# Mutating an antibody Fv against excinuclease ABC subunit C

The surface covered by this antibody Fv spanned strands, loops and a helical stretch, with exposed hydrophobic side chains among polar and charged ones. It belonged to excinuclease ABC subunit C from Candidatus Giovannonibacteria, and the sequence may represent just one domain. All structures and outcomes here were computed, not measured, with each mutation's effect inferred from a predicted interface.

Target: MYFVYVLQSQKDGIIHIGSTGNVEKRLLAHNAGKVSYTKHKKPWQLIYREEVRDKHRAFSLERFYKTPQGQSILKKKIESKSQA

Starting design: VH: QVQLQQSDAELVKPGASVKISCKASGYTDTLNNTHWAKQKPEQGLEWIGYIDPNVDYIKYNEKFKGKATLTADKSSSTAYMQLNSLTSEDSAVYFCKRYPPDHWGQGTTLTVSS VL: DIQMTQSPASLSVSVGETVTITCRASENLKNRVAWYQQKQGKSPQLLVYATDYLKDGVPSRFSGSGSGTQYSLKINSLQSEDFGSYYCQHFSLFTLTFGGGTRLEIK

This is the structural model for those sequences.
């Protein structure tokens, strides 16, 4: 079981999109400064996750969400959940 | 390092419109998202809205819908806020703020005077 | 919509005193709270983010705390350069919410 997840930097509000089999462990790694792409923006808070059936689908969805079209869709998904 | 340069102070008559600019320099990030805020003398900061032109997303504070219009020009790294139907209640300093990283423009003073 | 109430609205204190400014919210802010200092005629400057993380270069006499619906900024041993206005801010993905501000004046 895999997930696509979105973190928001509590430092400046920038988002990070990733995929993992274990969201809680991955969030701890980001907040421990063990990920070079995110260490200067910690702490991070999980704001969205989406379950995906397998690793390849999760990676493909992550890559899609990093495109301009994908980010627009993702932002609408996140906004809908925060209003619900 | 990113710097946000806002347009000069404006003195305008009631009923007019004004367009305030916020130009980013030193930008290396692909995201050009911008928040806008209003600050009247003796009052606090009020959030006006948010624009991300890379994904065609704009969100307004309900109080400012119809008053403010946010636009952006990605090629010049410039965000704009137009204020319409100006009254003395619109006299304030207006700030742009963007990330990453967290930076504020210097503020643009708007004076609406008869 | 999230409402944030900041107190006190103003405070007159002497150099060397300790000050606490409080921000209360209508709902759980999940520690997404920042504190800003603003000098007259200047843009706001970030002091604290994520409730209790001090921005690089900010003196250690500043500290933040809180959880849920109540958050505080504490200034120990106040210095002359600390006078000005202070704002709490809740930071969400697409929105900002500011507290009403606290004007800190020399006694």
């Amino acid at each position: 079981m895999y997930f696509v997840y979105v973190l928001q930097s509590q430092k400046d509000g920038i988002i990070h999109i990733g995929s993992t089999g274990n969201v809680e462990k991955r969030l701890l790694a980001h907040n421990a400064g063990k990920v070079s792409y995110t260490k200067h923006k910690k702490p991070w808070q999980l704001i969205y996750r989406e379950e995906v059936r397998d690793k390849h689908r999760a990676f493909s969805l992550e890559r899609f969400y990093k495109t301009p079209q994908g980010q627009s869709i993702l932002k609408k998904k996140i906004e809908s959940k925060s209003q619900a | 390092q990113v710097q946000l340069q806002q347009s000069d102070a404006e003195l305008v008559k009631p009923g007019a419109s004004v367009k305030i600019s916020c130009k980013a320099s030193g930008y290396t990030d692909t995201l050009n998202n911008t928040h806008w805020a209003k600050q009247k003398p003796e009052q606090g900061l009020e959030w006006i809205g948010y624009i991300d032109p890379n994904v065609d997303y704009i969100k307004y504070n309900e109080k400012f819908k119809g008053k403010a219009t946010l636009t952006a020009d990605k090629s010049s790294s410039t965000a704009y806020m137009q204020l319409n139907s100006l009254t003395s209640e619109d006299s304030a300093v207006y700030f742009c703020k963007r990330y990453p990283p967290d930076h504020w423009g210097q503020g643009t003073t708007l004076t609406v005077s008869s | 919509d999230i409402q944030m109430t900041q107190s006190p609205a103003s405070l007159s204190v002497s150099v060397g005193e300790t000050v606490t400014i409080t921000c209360r919210a209508s709902e759980n802010l999940k520690n997404r709270v920042a504190w800003y200092q603003q000098k007259q005629g200047k843009s706001p400057q970030l002091l604290v983010y994520a409730t209790d993380y001090l921005k690089d270069g900010v003196p250690s006499r500043f500290s933040g705390s809180g959880s849920g619906t109540q958050y505080s900024l504490k200034i120990n041993s106040l210095q002359s350069e600390d006078f000005g206005s202070y704002y709490c801010q809740h930071f969400s993905l697409f929105t900002l919410t500011f507290g009403g501000g606290t004007r800190l004046e020399i006694k």

The prefixes H: and L: mark the antibody's heavy and light chains, and residues without a prefix belong to the target. Numbering runs sequentially along each chain. Each candidate was built on the running best and compared with it.

## L:F94Y

L:Phe94 in CDR-L3 lay against the target's helical Lys75. With tyrosine there, predicted binding was essentially unchanged, and the starting design remained the running best. The ring kept the same contact, and the added hydroxyl apparently contributed little.

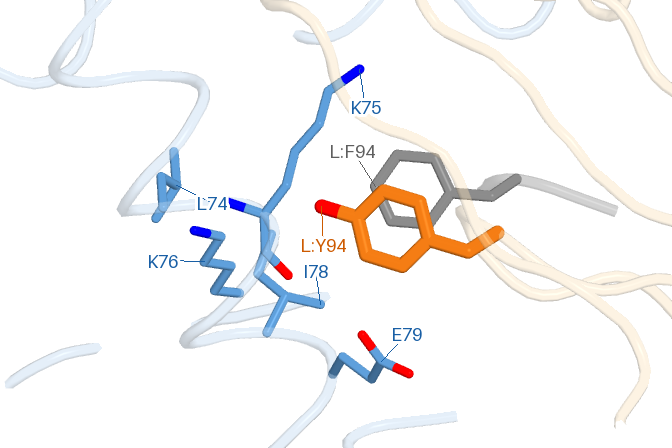
L:F94Y near target Lys75, Ile78 and Glu79, with the old side chain in gray, the new one in orange and target residues in blue. Each close-up shows one of several predicted models, with close polar atoms joined by dashes; the text counts only contacts that most of the models share.

## H:P100G

H:Pro100 in CDR-H3 rested on the strand residue Ile14. Glycine improved predicted binding, and this candidate became the running best. H:Gly100 only grazed Asp12 and Gly13, while L:Ala50 lost contact with Gln10. The contacts did not explain the gain, though removing proline's rigid ring may have let the loop settle more comfortably.

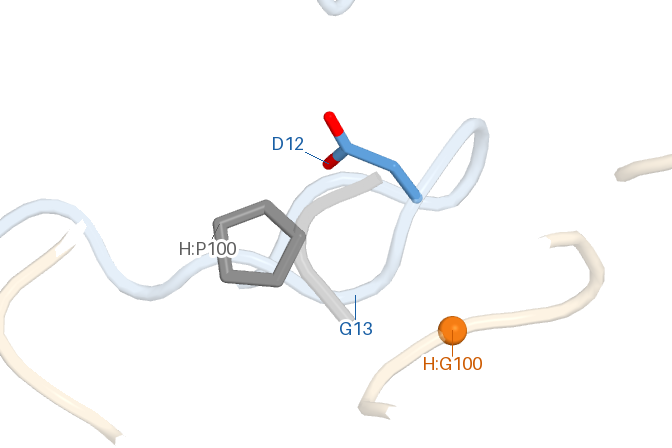
H:P100G near target Asp12 and Gly13, with the old binder laid onto the new pose.

## H:D29F and H:L31D

In CDR-H1, H:Asp29 brushed Ile14 and H:Leu31 had no lasting target contact. The modelled interaction got stronger, so both mutations were kept. Neither new residue engaged the target steadily. Elsewhere, L:Arg32 gained a hydrogen bond to Gln8 and H:Asp52 nestled against Lys75, while H:Val55 left Lys75 and L:Leu93 left Ile78. The benefit was probably indirect, through a shift in the pose.

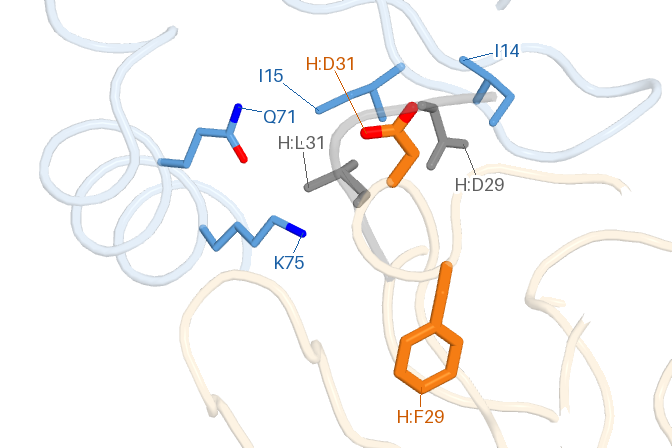
H:D29F and H:L31D with target Ile14, Ile15, Gln71 and Lys75.

## H:R98H, L:Y49Q and L:L93Q

H:Arg98 in CDR-H3 skimmed Asp12, the framework residue L:Tyr49 lay against Gln10 and Lys11, and L:Leu93 in CDR-L3 met Ile47. Predicted affinity was much lower, and the candidate was dropped. H:His98 hydrogen-bonded to the Asp12 backbone, but L:Gln49 hardly reached its loop, L:Gln93 traded Ile47 for Ile78, and L:Arg32 lost Gln8. Replacing an aromatic ring and a hydrophobic side chain with polar amides may have cost more than the new bond supplied.

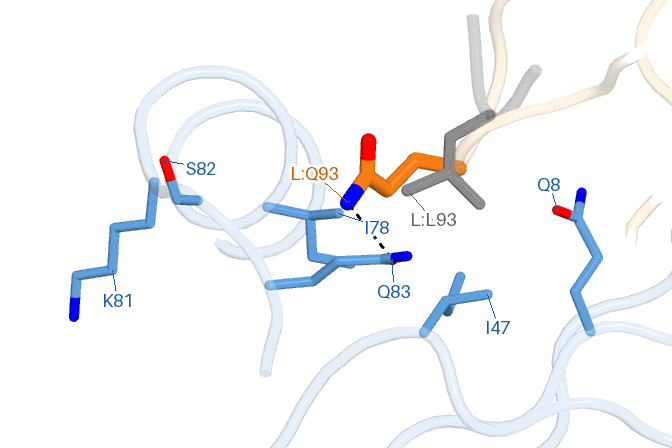
L:L93Q near target Gln8, Ile47 and Ile78.

## H:Y99T, L:Y49L, L:L93R and L:F94A

H:Tyr99 in CDR-H3 covered Gln8 and Gly13, and L:Tyr49 touched Gln10 and Lys11. L:Leu93 contacted Ile47, while L:Phe94 now sat against Ile78 and Glu79. Predicted binding was sharply reduced, and the mutations were discarded. The complex could not be modelled reliably, so no new contacts could be read. Removing aromatic rings while bringing a charge beside Ile47 plausibly weakened several patches at once.

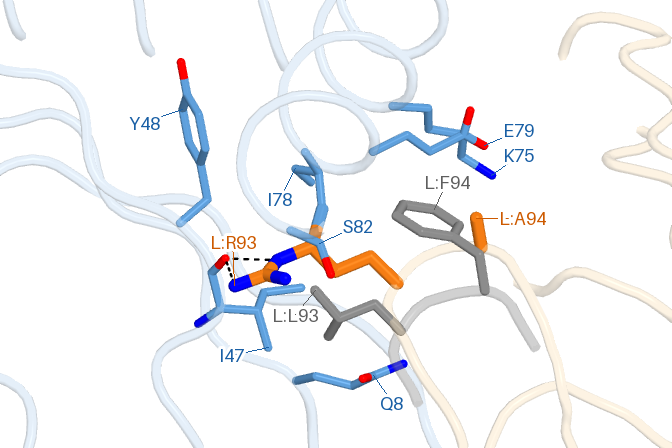
L:L93R and L:F94A near target Ile47, Ile78 and Glu79.

## H:N54W, H:G100F and L:N31G

The original residues made only glancing contacts: H:Asn54 in CDR-H2 with Pro68 and Gln71, H:Gly100 with Asp12 and Gly13, and L:Asn31 in CDR-L1 with Gln45. The modelled interaction became far weaker, and the running best stood. The Fv had no trustworthy placement. The large rings may have lacked room, since a light contact need not mean an empty pocket.

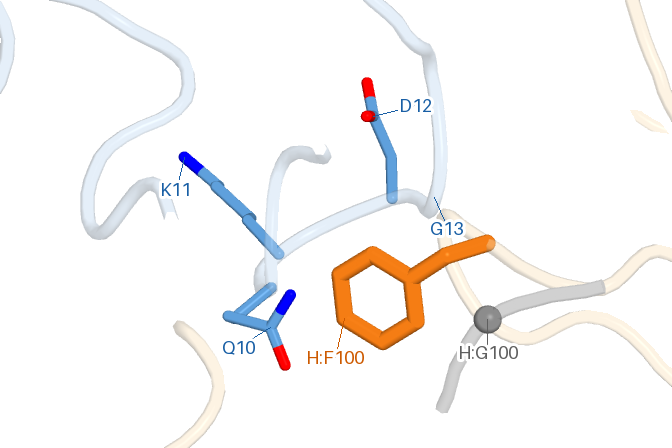
H:G100F near target Asp12 and Gly13, with the variant laid onto the earlier design's pose.

## L:Y53I

L:Tyr53 in CDR-L2 leaned on the loop residue Pro43. Isoleucine lowered predicted affinity and was not kept. It still touched Pro43, but L:Arg32 lost Gln8 and Gln10, and H:Asp52 fitted less closely against Lys75. Aromatic faces stack well on proline, so tyrosine may have steadied the pose better than a branched side chain could.

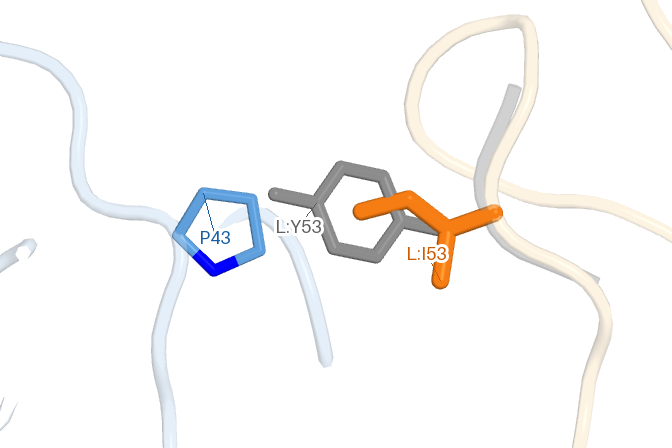
L:Y53I beside target Pro43.

## H:N32F, H:V55T and L:D52S

H:Asn32 in CDR-H1 grazed Asp12, Gly13 and Ile14, and H:Val55 in CDR-H2 rested on Ser72. L:Asp52 in CDR-L2 made no steady contact. Predicted binding improved, making this the running best. H:Phe32 settled onto Gly13 and Ile14, whereas H:Thr55 only brushed Ser72 and L:Ser52 stayed clear. Glycine leaves room for a ring and isoleucine offers a nonpolar neighbour, so H:Phe32 was a plausible contributor, though it was not tested alone.

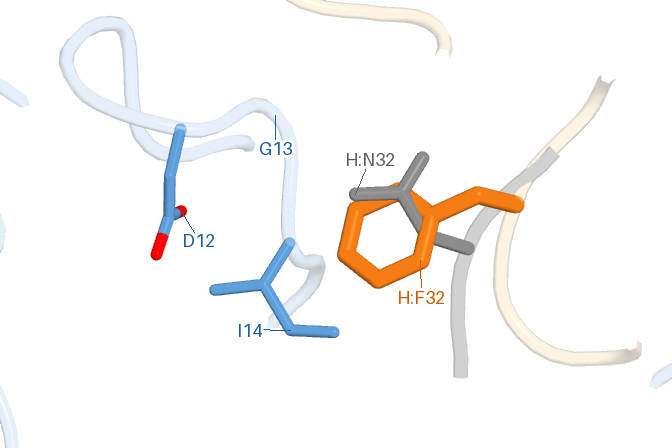
H:N32F with target Asp12, Gly13 and Ile14.

## H:F32I, L:Y49S and L:F91M

H:Phe32 covered Gly13 and Ile14, L:Tyr49 met Gln10 and Lys11, and L:Phe91 in CDR-L3 skimmed Gln10. Predicted affinity fell steeply, and the candidate was set aside. No dependable binding arrangement emerged. Every mutation removed a ring near the same target loop, suggesting that broad, flat side chains mattered there.

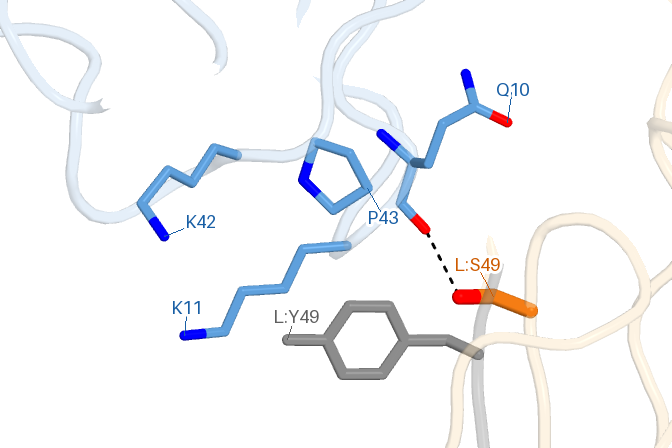
L:Y49S near target Gln10, Lys11, Lys42 and Pro43.

## H:F32Y, H:D52E, L:R32L and L:F94W

H:Phe32 lay over Gly13 and Ile14, and H:Asp52 in CDR-H2 formed a salt bridge with Lys75. L:Arg32 in CDR-L1 hydrogen-bonded to Gln8 and Gln45 and touched Gln10, while L:Phe94 met Glu79 and Ser82. The result was a much weaker modelled interaction, and nothing was carried forward.

H:Tyr32 gained a hydrogen bond to Asp12, H:Glu52 preserved the salt bridge, and L:Trp94 lay along the helix. L:Leu32, however, retained only Gln10. Leucine's side chain cannot hydrogen-bond to glutamines, making this the likeliest source of the loss.

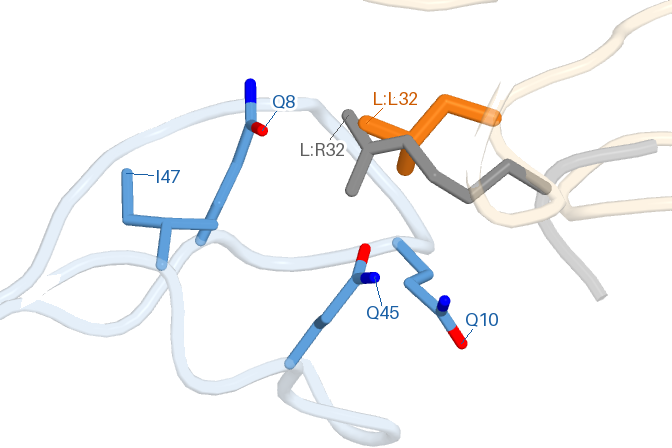
L:R32L among target Gln8, Gln10, Gln45 and Ile47.

## H:F32Y, H:N54L, H:I58T and L:L93I

H:Phe32 contacted Gly13 and Ile14, H:Asn54 brushed Pro68, and L:Leu93 touched Ile47. H:Ile58 in CDR-H2 had no stable target contact. Predicted affinity was higher, and this candidate became the running best.

H:Tyr32 hydrogen-bonded to Asp12 while staying on Ile14, which H:Asp31 also reached. H:Leu54 fitted against Pro68 and Gln71, L:Ile93 spanned Ile47 and Ile78, and H:Thr58 remained out of contact. Fuller hydrophobic contact may have outweighed the loss of H:Tyr57's contact with Glu79 and L:Ala50's with Pro43.

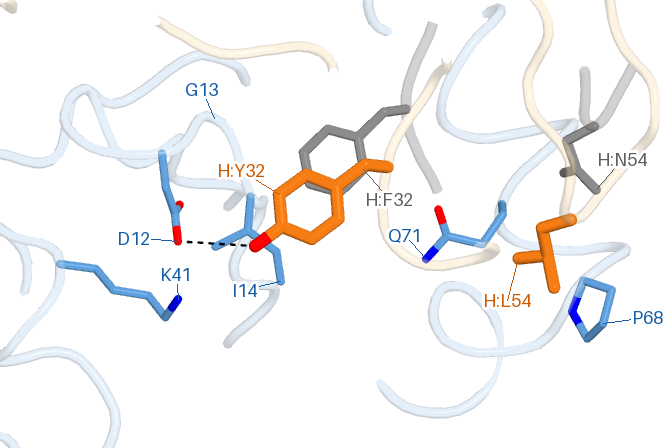
H:F32Y and H:N54L with target Asp12, Gly13, Ile14, Pro68 and Gln71.

## H:Y32F, H:Y50K, H:Y99N and L:Y49R

H:Tyr32 hydrogen-bonded to Asp12, H:Tyr99 did so to Gln8, and L:Tyr49 lay against Lys11. H:Tyr50 in CDR-H2 had no persistent contact at this stage. Predicted binding was greatly reduced, so the running best was retained. The model could not place the Fv with confidence. Losing the ring over Gln8 and Gly13, or adding positive charge near a lysine-rich surface, could have been responsible.

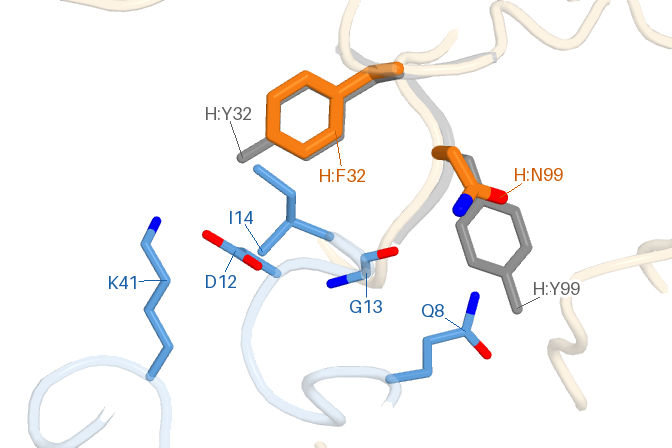
H:Y32F and H:Y99N near target Gln8, Asp12, Gly13 and Ile14, with the variant laid onto the earlier design's pose.

## H:Y32F and L:S92D

H:Tyr32 engaged Asp12 and Ile14, while L:Ser92 in CDR-L3 made no steady contact. Predicted affinity stayed about the same, and the mutations were not adopted. H:Phe32 gave up the hydrogen bond but covered Gly13 and Ile14, and L:Asp92 stayed clear. Unless the effects cancelled, the hydroxyl at H:32 was dispensable.

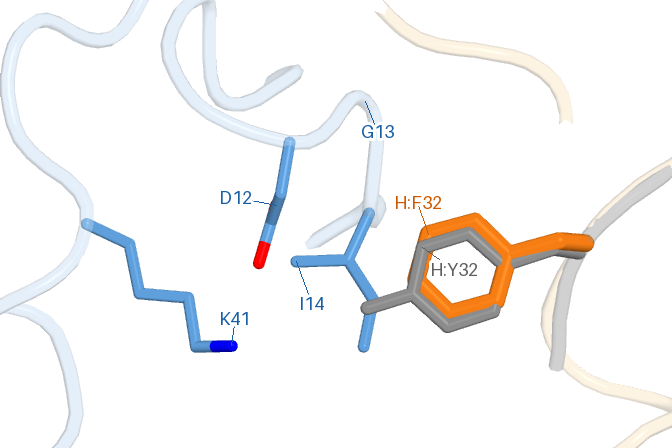
H:Y32F with target Asp12, Gly13 and Ile14.

## H:N33D, H:P101T and L:I93F

H:Asn33 in CDR-H1 grazed Lys75, H:Pro101 in CDR-H3 rested on Lys11 and Asp12, and L:Ile93 bridged Ile47 and Ile78. The modelled interaction got weaker, and the candidate was rejected. Yet H:Asp33 formed a salt bridge with Lys75, H:Thr101 hydrogen-bonded to the Lys11 backbone, and L:Phe93 kept both isoleucines while its backbone bonded to Gln8. H:Asp31 lost Ile14 and L:Arg32 lost Gln10, but the contacts did not clearly explain the decline.

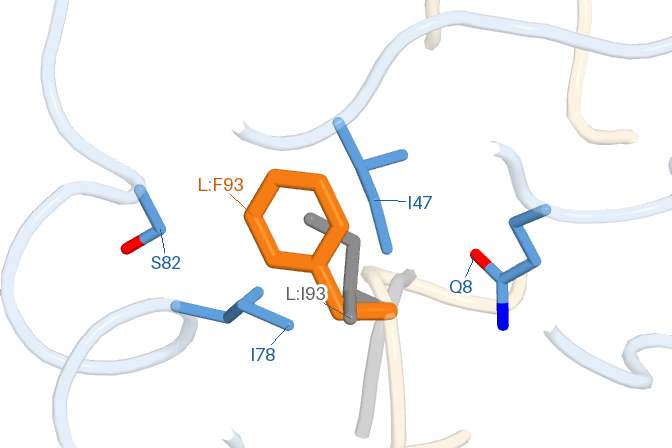
L:I93F among target Gln8, Ile47, Ile78 and Ser82.

## H:Y50F, H:D52R and L:Y53T

H:Tyr50 lacked a steady contact, H:Asp52 paired with Lys75, and L:Tyr53 leaned on Pro43. Predicted affinity was far lower, leaving the running best in place. None of the replacements held a target contact, and H:Tyr99 lost its hydrogen bond to Gln8. Reversing the charge opposite Lys75 and removing the ring from Pro43 probably both contributed.

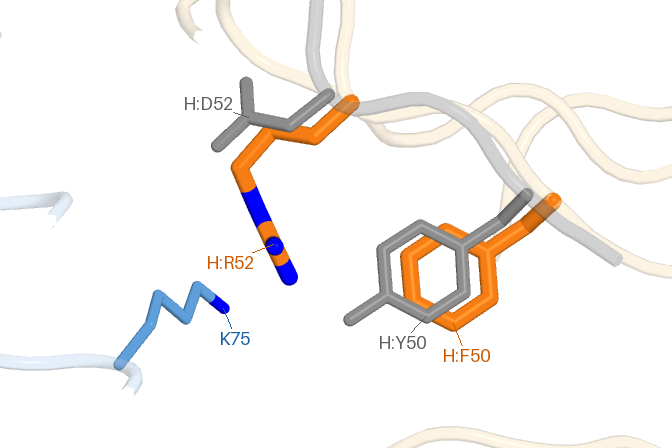
H:D52R and H:Y50F near target Lys75.

## The final design

The overall best carried H:D29F, H:L31D, H:N32Y, H:N54L, H:V55T, H:I58T, H:P100G, L:D52S and L:L93I. Its interface was modelled confidently, and its predicted binding was greatly improved over the start.

Final design: VH: QVQLQQSDAELVKPGASVKISCKASGYTFTDYNTHWAKQKPEQGLEWIGYIDPLTDYTKYNEKFKGKATLTADKSSSTAYMQLNSLTSEDSAVYFCKRYGPDHWGQGTTLTVSS VL: DIQMTQSPASLSVSVGETVTITCRASENLKNRVAWYQQKQGKSPQLLVYATSYLKDGVPSRFSGSGSGTQYSLKINSLQSEDFGSYYCQHFSIFTLTFGGGTRLEIK

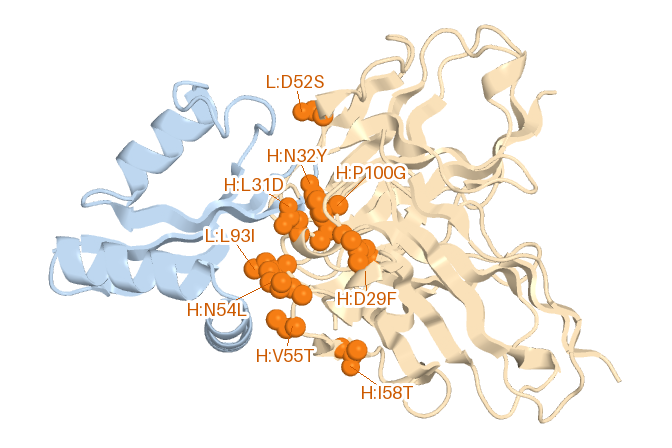
The whole final complex, with the target in pale blue, the binder in pale orange and side chains that differ from the start as orange spheres.

## What the predictions favored for this target

Around the target's Gln8 to Ile14 segment, the predictions favored aromatic side chains: tyrosine or phenylalanine at H:32, along with H:Tyr99 and L:Tyr49. H:Pro101 lay against the same loop, and glycine was preferred to proline at H:100. L:Arg32 supplied hydrogen bonds to Gln8 and Gln45, and Pro43 was better served by tyrosine than isoleucine at L:53.

On the helical side, the best model paired opposite charges, H:Asp52 with Lys75 and H:Lys59 with Glu79. It placed medium-sized hydrophobic residues at H:54, against Pro68, and at L:93, against Ile47 and Ile78. Phenylalanine and tyrosine performed alike at L:94.

The predictions argued against stripping rings from the loop contacts, replacing L:Arg32 with a nonpolar residue, putting positive charge opposite Lys75, making L:93 polar, or placing bulky rings at H:54 and H:100. These warnings came from combined mutations, so individual blame remained uncertain. Extra hydrogen bonds and salt bridges did not by themselves ensure higher predicted affinity.